The target is a YlbF family regulator from Erysipelotrichales.

Target sequence: MELNELLDNLIKEIKCDQRYIDYLEAEKKLYIPENKSLLKTYQSKLDEYEELKKYEQYINNTDIKEEIKKLKKQISQNSDIIDYYQKYHCLNDFLEEITSVVFKDISEELNLSPYRL

Starting nanobody, numbered sequentially along the chain: QVQLVESGGGSVQAGGSLRLSCAASGYPAMFYDVGWFRQAPGKEREGVAALLWDGEQPYYADSVKGRFTVSLDNAKNTVYLQMNSLKPEDTALYYCAADNDDDDDDNPLLQYFYWGQGTQVTVSA

Co-folded model of the target and the binder:
């Protein structure tokens, strides 16, 4: 069996895994307008705070910090968003385990991490 | 409900470095206060460092300030404790702990409800 065929079979098995399927379903629930709007607002406030933080010695940033805290609390109480993060982490752990198995033992045997000065 | 598993402990000579990992599952760690604690033989458990869920500056015990750094990798749902310039006095069993209480606490290292099993750090002279 050629390497390409083995890789295609691995990809097929990953896409049939319940962790992958669960992620796709959770992602669909995340896409409803209310959920997307909340996450976009949160990211926008994080970006705004990062700009204001550069001037922290000149301005009081308490109000934007409180807004971010309130948004983060709203996100933490949103079951669709929390479910999405849980499924994302589960899938990410699965994919990282596969990557580790495939490459860690090979790199150790072949010394693919050469000396650094 | 969050579950915590520590790793990365071991033996190192004084002046060395270790990075501890606290892998969280069951709930995103970014929504908890996540703290590192340690207990040396014959001593009480003490707080070492904490990441606060509200994004404020991390908290560090005076004995580790400038040597230890706590951080979160959201993609891996893992909290790290980078320990540099280790001293024999840092020898202890290290635990990570999580709390989602949003009370206004003066000391962020107080009550924590979810605990890992701990990882041993041994620093030889």
């Amino acid at each position: 069996m050629e390497l390409n065929e083995l890789l295609d079979n691995l990809i097929k098995e990953i896409k049939c895994d319940q962790r992958y399927i669960d992620y796709l379903e959770a992602e669909k629930k995340l896409y409803i307008p209310e959920n997307k709007s909340l996450l976009k607002t949160y990211q926008s406030k994080l970006d705004e705070y990062e700009e204001l933080k550069k001037y922290e010695q000149y301005i009081n940033n308490t109000d934007i910090k409180e807004e971010i805290k309130k948004l983060k609390k709203q996100i933490s109480q949103n079951s669709d968003i929390i479910d999405y993060y849980q499924k994302y982490h589960c899938l990410n752990d699965f994919l990282e385990e596969i990557t580790s198995v495939v490459f860690k033992d090979i790199s150790e045997e072949l010394n693919l991490s050469p000396y650094r000065l | 409900q969050v579950q915590l598993v520590e790793s990365g402990g071991g033996s190192v000579q004084a002046g060395g470095s270790l990075r501890l990992s606290c892998a969280a599952s069951g709930y995103p760690a970014m929504f908890y206060d996540v703290g590192w604690f340690r207990q040396a033989p014959g001593k009480e458990r003490e707080g070492v460092a904490a990441l606060l869920w509200d994004g404020e500056q991390p908290y560090y015990a005076d004995s580790v300030k400038g040597r230890f750094t706590v951080s979160l990798d959201n993609a891996k749902n893992t909290v790290y404790l980078q320990m540099n310039s280790l001293k024999p006095e840092d020898t202890a069993l290290y635990y990570c702990a999580a709390d989602n209480d949003d009370d206004d606490d003066d000391n962020p290292l107080l009550q924590y409800f979810y605990w890992g099993q701990g990882t041993q750090v041994t620093v030889s002279a």

Every structure and change in binding described here comes from computer prediction, with no laboratory measurement.

## Mutant 1: positions 28, 31 and 102

Changing the binder's proline 28 to methionine, phenylalanine 31 to glutamine and aspartate 102 to phenylalanine is disfavored by the calculation. The first two edits lie in CDR1 and the third in CDR3. Neither design docks convincingly, so no contacts explain the result. The starting nanobody remains the baseline, the best design so far.

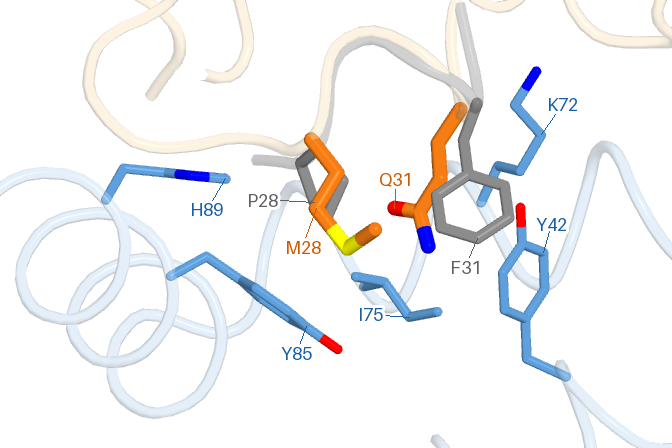
Phenylalanine 31 to glutamine and proline 28 to methionine are shown near target Tyr42, Ile75 and Tyr85, with old side chains gray, new ones orange and target residues blue. Only one of the repeated predictions is pictured each time, with dashes for its possible hydrogen bonds; the text follows the consensus of the predictions, so the two can differ.

## Mutant 2: positions 27, 31 and 53

The calculation disfavors tyrosine 27 to phenylalanine and phenylalanine 31 to leucine in CDR1, combined with tryptophan 53 to phenylalanine in CDR2. Each edit trims a side chain while leaving it hydrophobic, but with placement still uncertain, the cause is unknown.

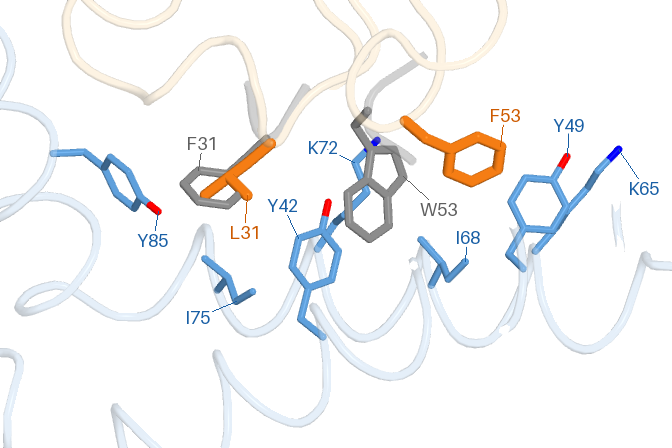
Phenylalanine 31 to leucine and tryptophan 53 to phenylalanine appear with target Tyr42, Tyr49, Ile68 and Ile75.

## Mutant 3: position 31

Phenylalanine 31 to isoleucine, made alone, is disfavored. Again there is no dependable docked structure, though the result suggests that a branched aliphatic group is a poor substitute for this ring. The baseline stands.

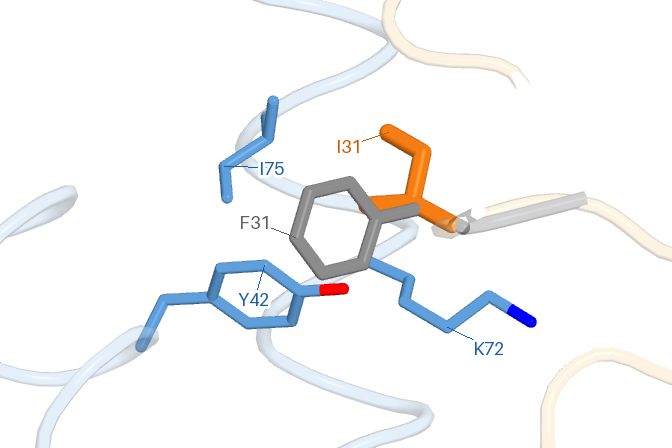
Phenylalanine 31 to isoleucine is drawn beside target Tyr42, Lys72 and Ile75.

## Mutant 4: positions 56, 57 and 105

Glutamate 56 to lysine and glutamine 57 to phenylalanine in CDR2, with aspartate 105 to tyrosine in CDR3, are strongly favored by the calculation. A well-defined complex now emerges. Binder Lys56 forms a salt bridge with target Asp47, which a glutamate would be expected to repel. Phe57 rests against target Tyr49, Glu50 and Lys53, and Tyr105 against target Lys65 and Lys69.

Long charged side chains have hydrocarbon stems, which plausibly give these rings a surface to cover. No edit can be credited separately, and all three enter the new baseline.

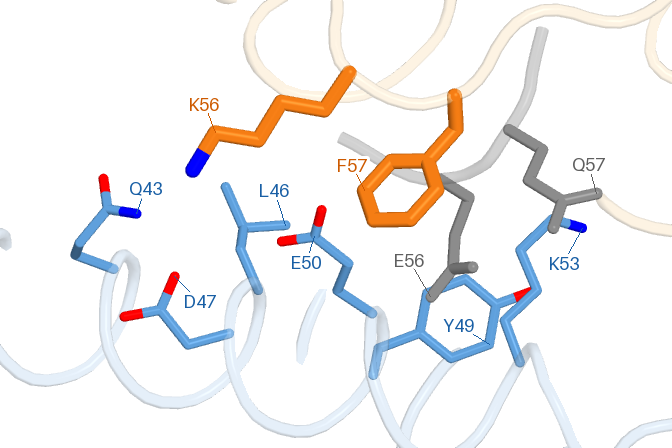
Glutamate 56 to lysine and glutamine 57 to phenylalanine are shown with target Asp47, Tyr49, Glu50 and Lys53.

## Mutant 5: position 27

Tyrosine 27 to tryptophan is disfavored. Either CDR1 ring lies against target Ile82, so the larger one finds no new partner. The contacts do not account for the decline, and Tyr27 stays.

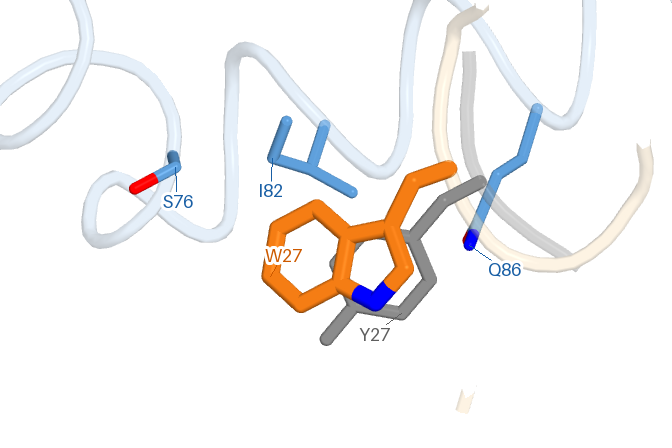
Tyrosine 27 to tryptophan appears beside target Ser76, Ile82 and Gln86.

## Mutant 6: position 57

The calculation strongly disfavors phenylalanine 57 to tyrosine. The ring keeps its contact with target Tyr49 but leaves Glu50 and Lys53, while in CDR3, binder Asp106 loses a salt bridge to target Lys65. The added hydroxyl may fit poorly enough to shift the binder, disturbing a second loop. Phe57 is retained.

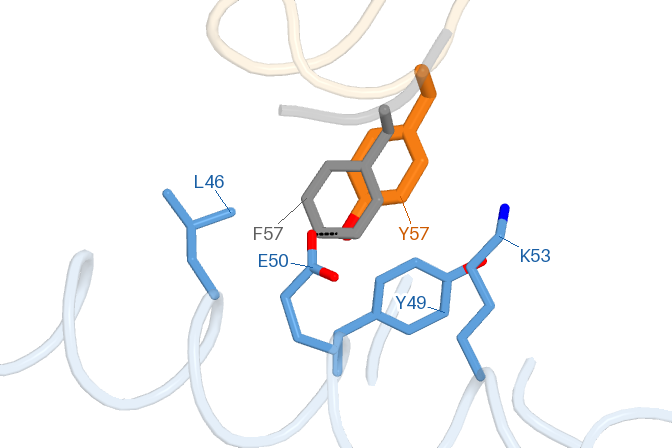
Phenylalanine 57 to tyrosine is drawn with target Leu46, Tyr49, Glu50 and Lys53.

## Mutant 7: positions 28, 103 and 105

Together, proline 28 to leucine, aspartate 103 to valine and tyrosine 105 to glutamine are heavily disfavored. Leucine preserves proline's contacts with target Ile82 and Tyr85, and position 103 skims target Lys69 as before. Gln105, however, only grazes the target's Lys65 and Lys69, which tyrosine lay against, and binder Tyr27 comes away from Ile82. Losing the flat ring at 105 is one plausible cause, as is loosening CDR1 by removing its proline. The baseline is unchanged.

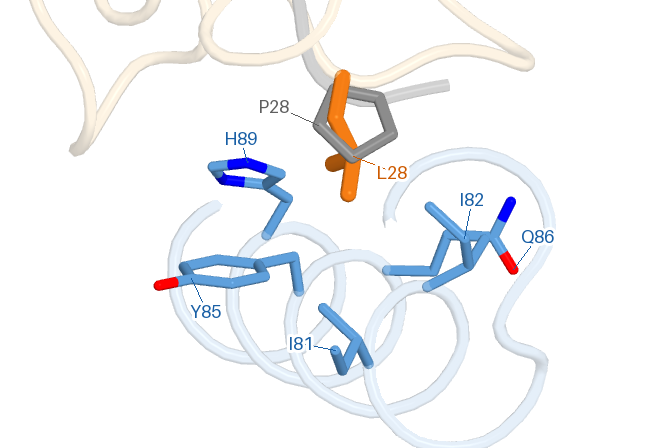
Proline 28 to leucine is shown near target Ile82, Tyr85 and Gln86.

## Mutant 8: position 32

Tyrosine 32 to leucine is favored by the calculation. Both residues make only glancing contact with target Lys72, so no new interaction explains the gain. A smaller hydrophobic side chain may let CDR1 settle more comfortably. Leu32 joins the baseline.

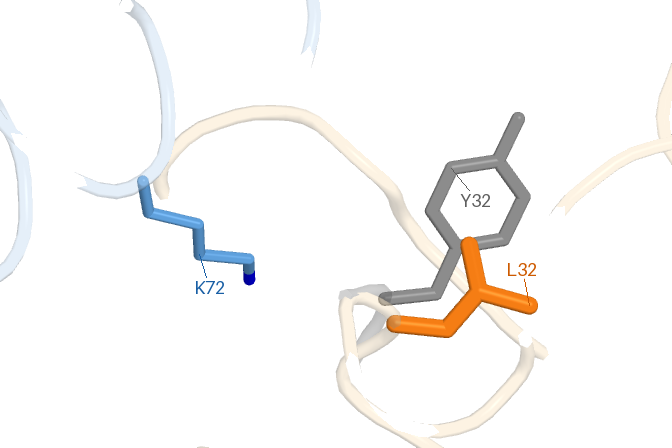
Tyrosine 32 to leucine appears next to target Lys72.

## Mutant 9: position 27

With Leu32 in place, tyrosine 27 to tryptophan leaves the calculation essentially unchanged. Both rings now lie against target Ser76 and Ile82. Tryptophan is not adopted, but the contrast with mutant 5 suggests that an edit's cost can depend on the rest of its loop.

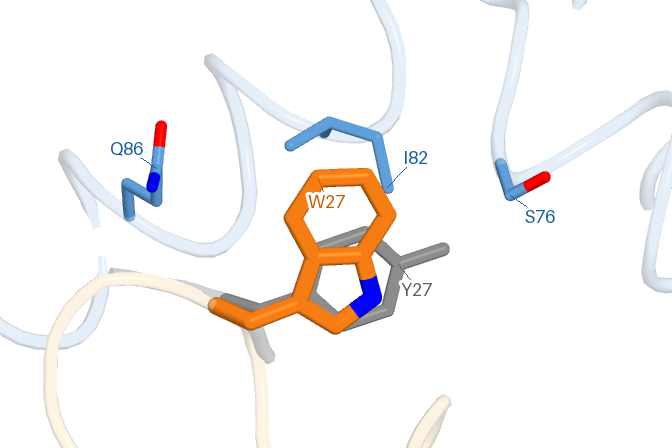
Tyrosine 27 to tryptophan is drawn with target Ser76, Ile82 and Gln86.

## Mutant 10: position 111

The calculation is indifferent to glutamine 111 to aspartate. Neither residue at this CDR3 position has a lasting partner on the target, which probably explains why the charge is tolerated. Binder Pro28 gains contact with target Gln86, without evident benefit, and the baseline stands.

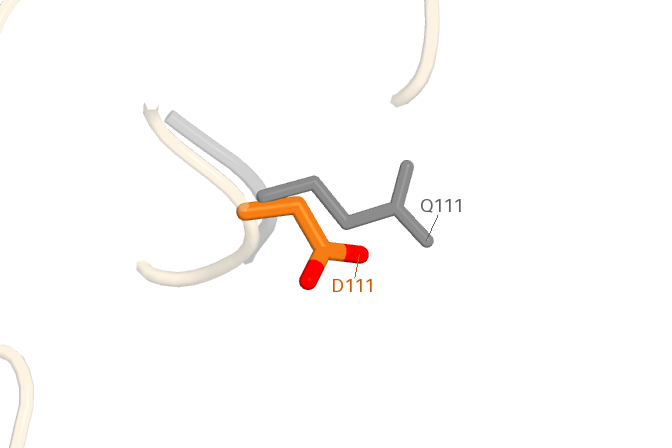
Glutamine 111 to aspartate is shown with no target residue close enough to draw.

## Mutant 11: positions 28, 31 and 59

Proline 28 to histidine, phenylalanine 31 to glutamate and tyrosine 59 to phenylalanine are strongly disfavored as a set. The binder no longer docks reliably. In the baseline, Phe31 nestles among target Tyr42, Ile75, Ile81 and Tyr85, Pro28 covers Ile82 and Tyr85, and CDR2's Tyr59 merely brushes Tyr49 and Lys53. Burying a carboxylate in a hydrophobic patch is costly, making Glu31 the likeliest cause, although the edits are not separated.

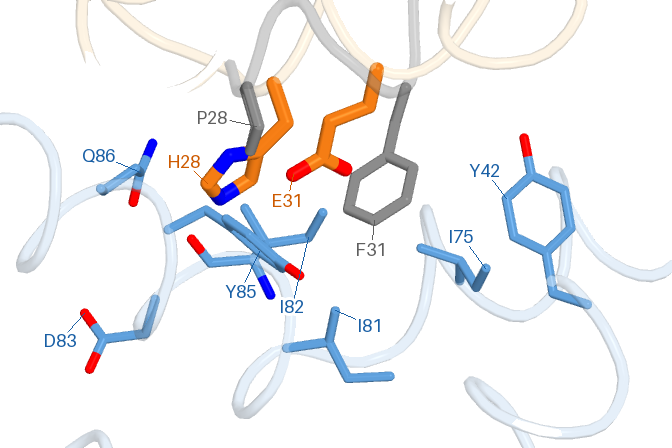
Phenylalanine 31 to glutamate and proline 28 to histidine appear with target Tyr42, Ile75, Ile81, Ile82 and Tyr85.

## Mutant 12: position 108

Proline 108 to leucine is neither favored nor disfavored. This CDR3 residue makes no persistent contact with the target in either form. Binder Trp53 picks up a contact with target Lys72, to no clear advantage, and Pro108 stays.

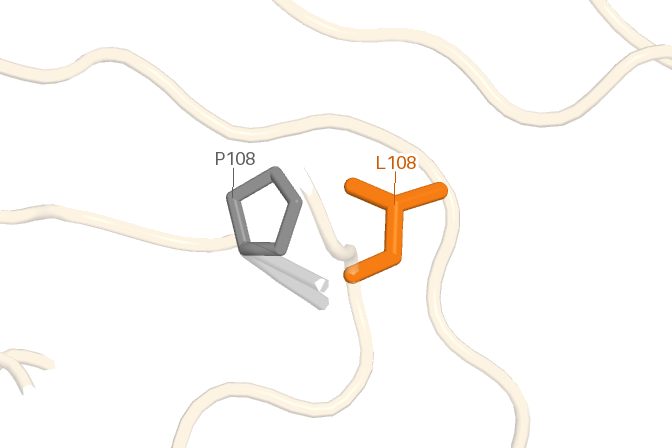
Proline 108 to leucine is drawn with no target residue nearby.

## Mutant 13: positions 56, 57 and 58

The calculation strongly disfavors lysine 56 to threonine, phenylalanine 57 to isoleucine and proline 58 to glutamate. The placement becomes uncertain. The edits remove the charge that paired with target Asp47 and the ring that covered Tyr49, Glu50 and Lys53. Pro58 had no regular partner, but glutamate brings a negative charge to a loop facing acidic residues. Any of these could contribute, and none is kept.

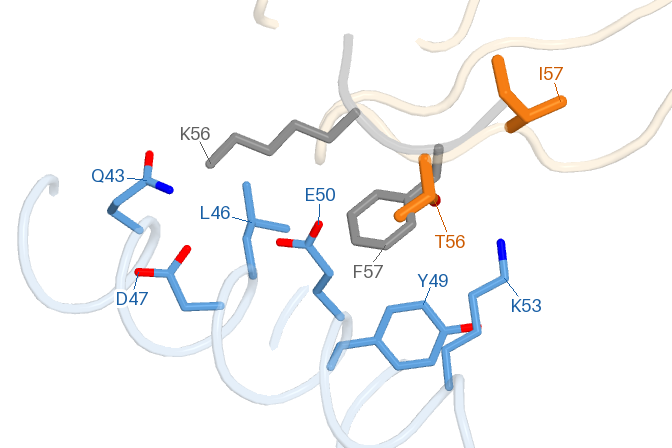
Phenylalanine 57 to isoleucine and lysine 56 to threonine are shown beside target Asp47, Tyr49, Glu50 and Lys53.

## Mutant 14: positions 28, 31 and 53

Combining proline 28 to threonine, phenylalanine 31 to isoleucine and tryptophan 53 to alanine is heavily disfavored. No reliable complex remains. The baseline's Trp53 spans target Leu46, Tyr49, Lys65 and Ile68, a surface that alanine's methyl group cannot cover. With Pro28 and Phe31 also gone from the patch around target Tyr85, the mutant probably weakens both hydrophobic anchors at once.

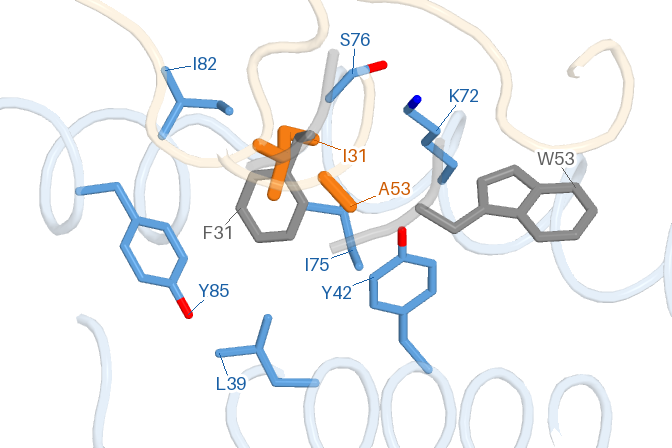
Phenylalanine 31 to isoleucine and tryptophan 53 to alanine appear with target Tyr42, Ile75, Ile82 and Tyr85.

## Mutant 15: position 32

Leucine 32 to glutamate is strongly disfavored by the calculation. Leucine only grazes target Lys72, and although glutamate might seem a natural partner for that lysine, the binder loses its defined placement. Taken with mutant 8, this suggests that position 32 supports the loop best with a medium-sized nonpolar group. Leu32 stays.

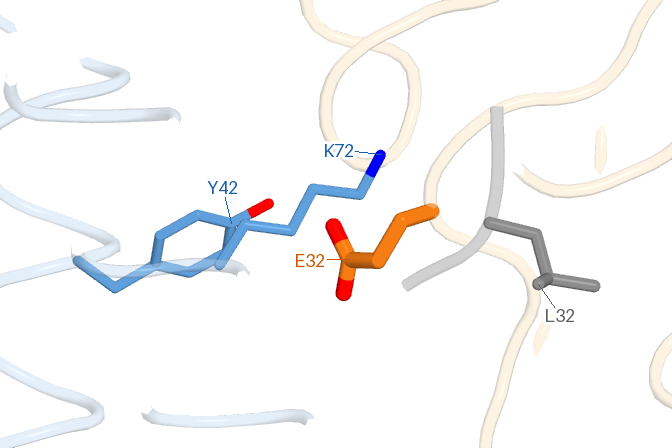
Leucine 32 to glutamate is drawn near target Tyr42 and Lys72.

## Mutant 16: positions 100, 102 and 106

Three CDR3 edits, asparagine 100 to valine, aspartate 102 to leucine and aspartate 106 to glycine, are strongly disfavored. Light contacts from Asn100 to target Lys72 and from Asp102 to target Lys69 disappear, as does the salt bridge from Asp106 to target Lys65. Binder Tyr105 also leaves Lys69.

Target Lys72 gains a backbone hydrogen bond with Phe31 and a contact with Trp53, but these do not compensate. This lysine-rich face appears to suit an acidic loop, and the baseline keeps its aspartates.

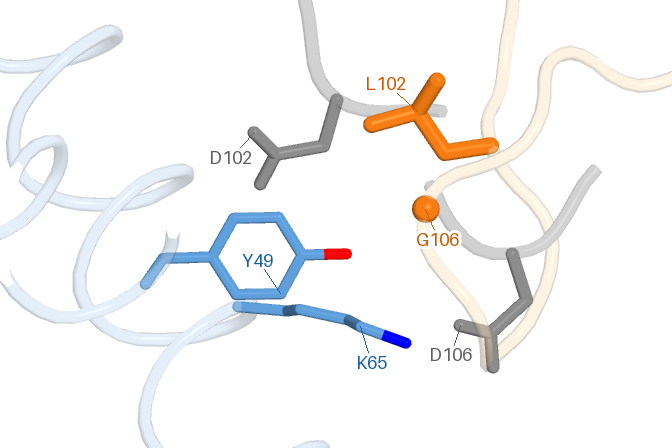
Aspartate 102 to leucine and aspartate 106 to glycine are shown with target Tyr49 and Lys65.

## Mutant 17: positions 27, 58 and 111

The calculation favors tyrosine 27 to tryptophan, proline 58 to leucine and glutamine 111 to aspartate together. Trp27 keeps tyrosine's contacts with target Ser76 and Ile82, while positions 58 and 111 still have no stable partner.

The contacts shift in CDR2. Binder Lys56 gives up its salt bridge to target Asp47, lies along Leu46 and Glu50, and makes a backbone hydrogen bond with Lys53. Binder Asp54 leaves Leu46, and Phe57 leaves Glu50. Since the edits at 27 and 111 were individually neutral on this baseline, removing Pro58 may be what lets the loop rearrange, but that edit is never tested alone. All three are carried forward.

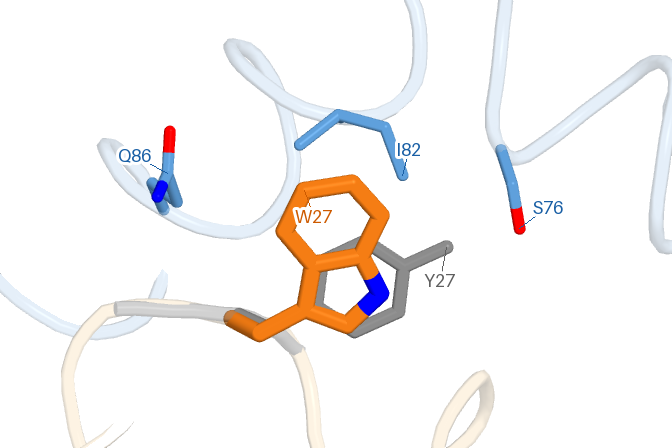
Tyrosine 27 to tryptophan appears with target Ser76, Ile82 and Gln86.

## What the predictions favor

Mutant 17 is the best design overall, strongly favored over the start and with a confidently predicted interface. It carries Trp27, Leu32, Lys56, Phe57, Leu58, Tyr105 and Asp111.

Final sequence: QVQLVESGGGSVQAGGSLRLSCAASGWPAMFLDVGWFRQAPGKEREGVAALLWDGKFLYYADSVKGRFTVSLDNAKNTVYLQMNSLKPEDTALYYCAADNDDDDYDNPLLDYFYWGQGTQVTVSA

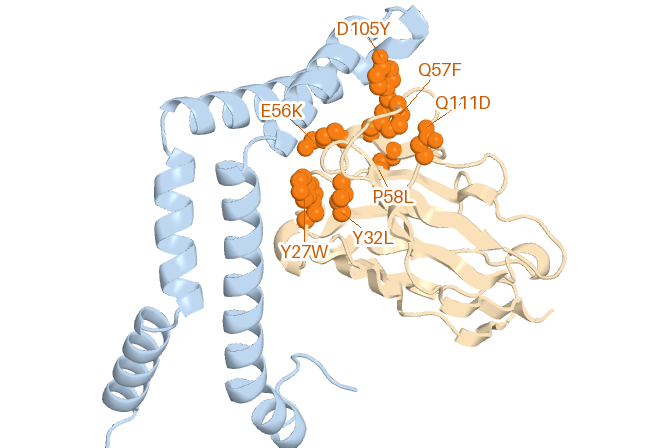
The final complex shows the target in pale blue and the binder in pale orange, with side chains that differ from the start as orange spheres.

The predictions favor aromatic anchors on two hydrophobic patches of the target's helices. In CDR1, Phe31 sits among target Tyr42, Ile75, Ile81, Ile82 and Tyr85, flanked by Trp27, Pro28 and Met30, with leucine preferred at 32. In CDR2, Trp53 covers target Leu46, Tyr49, Lys65 and Ile68, while Phe57 rests on Tyr49 and Lys56 lays its long side chain along Leu46 and Glu50.

The target's lysines are matched by acids and a ring. Binder Asp33 and Asp103 pair with Lys72, Asp101 pairs with Lys73, and Tyr105 lies against Lys65 and Glu66, hydrogen bonding to the latter. Binder Gly26 and framework residues 74 to 77 add polar contacts with target Gln86, His89, Asn92 and Glu96, though no edit tests them.

The clearest changes to avoid are a hydroxyl on the ring at 57 and a negative charge at 32. Mostly on the evidence of combined edits, the predictions also favor keeping the rings at 31, 53 and 105 and preserving the acidic character of CDR3.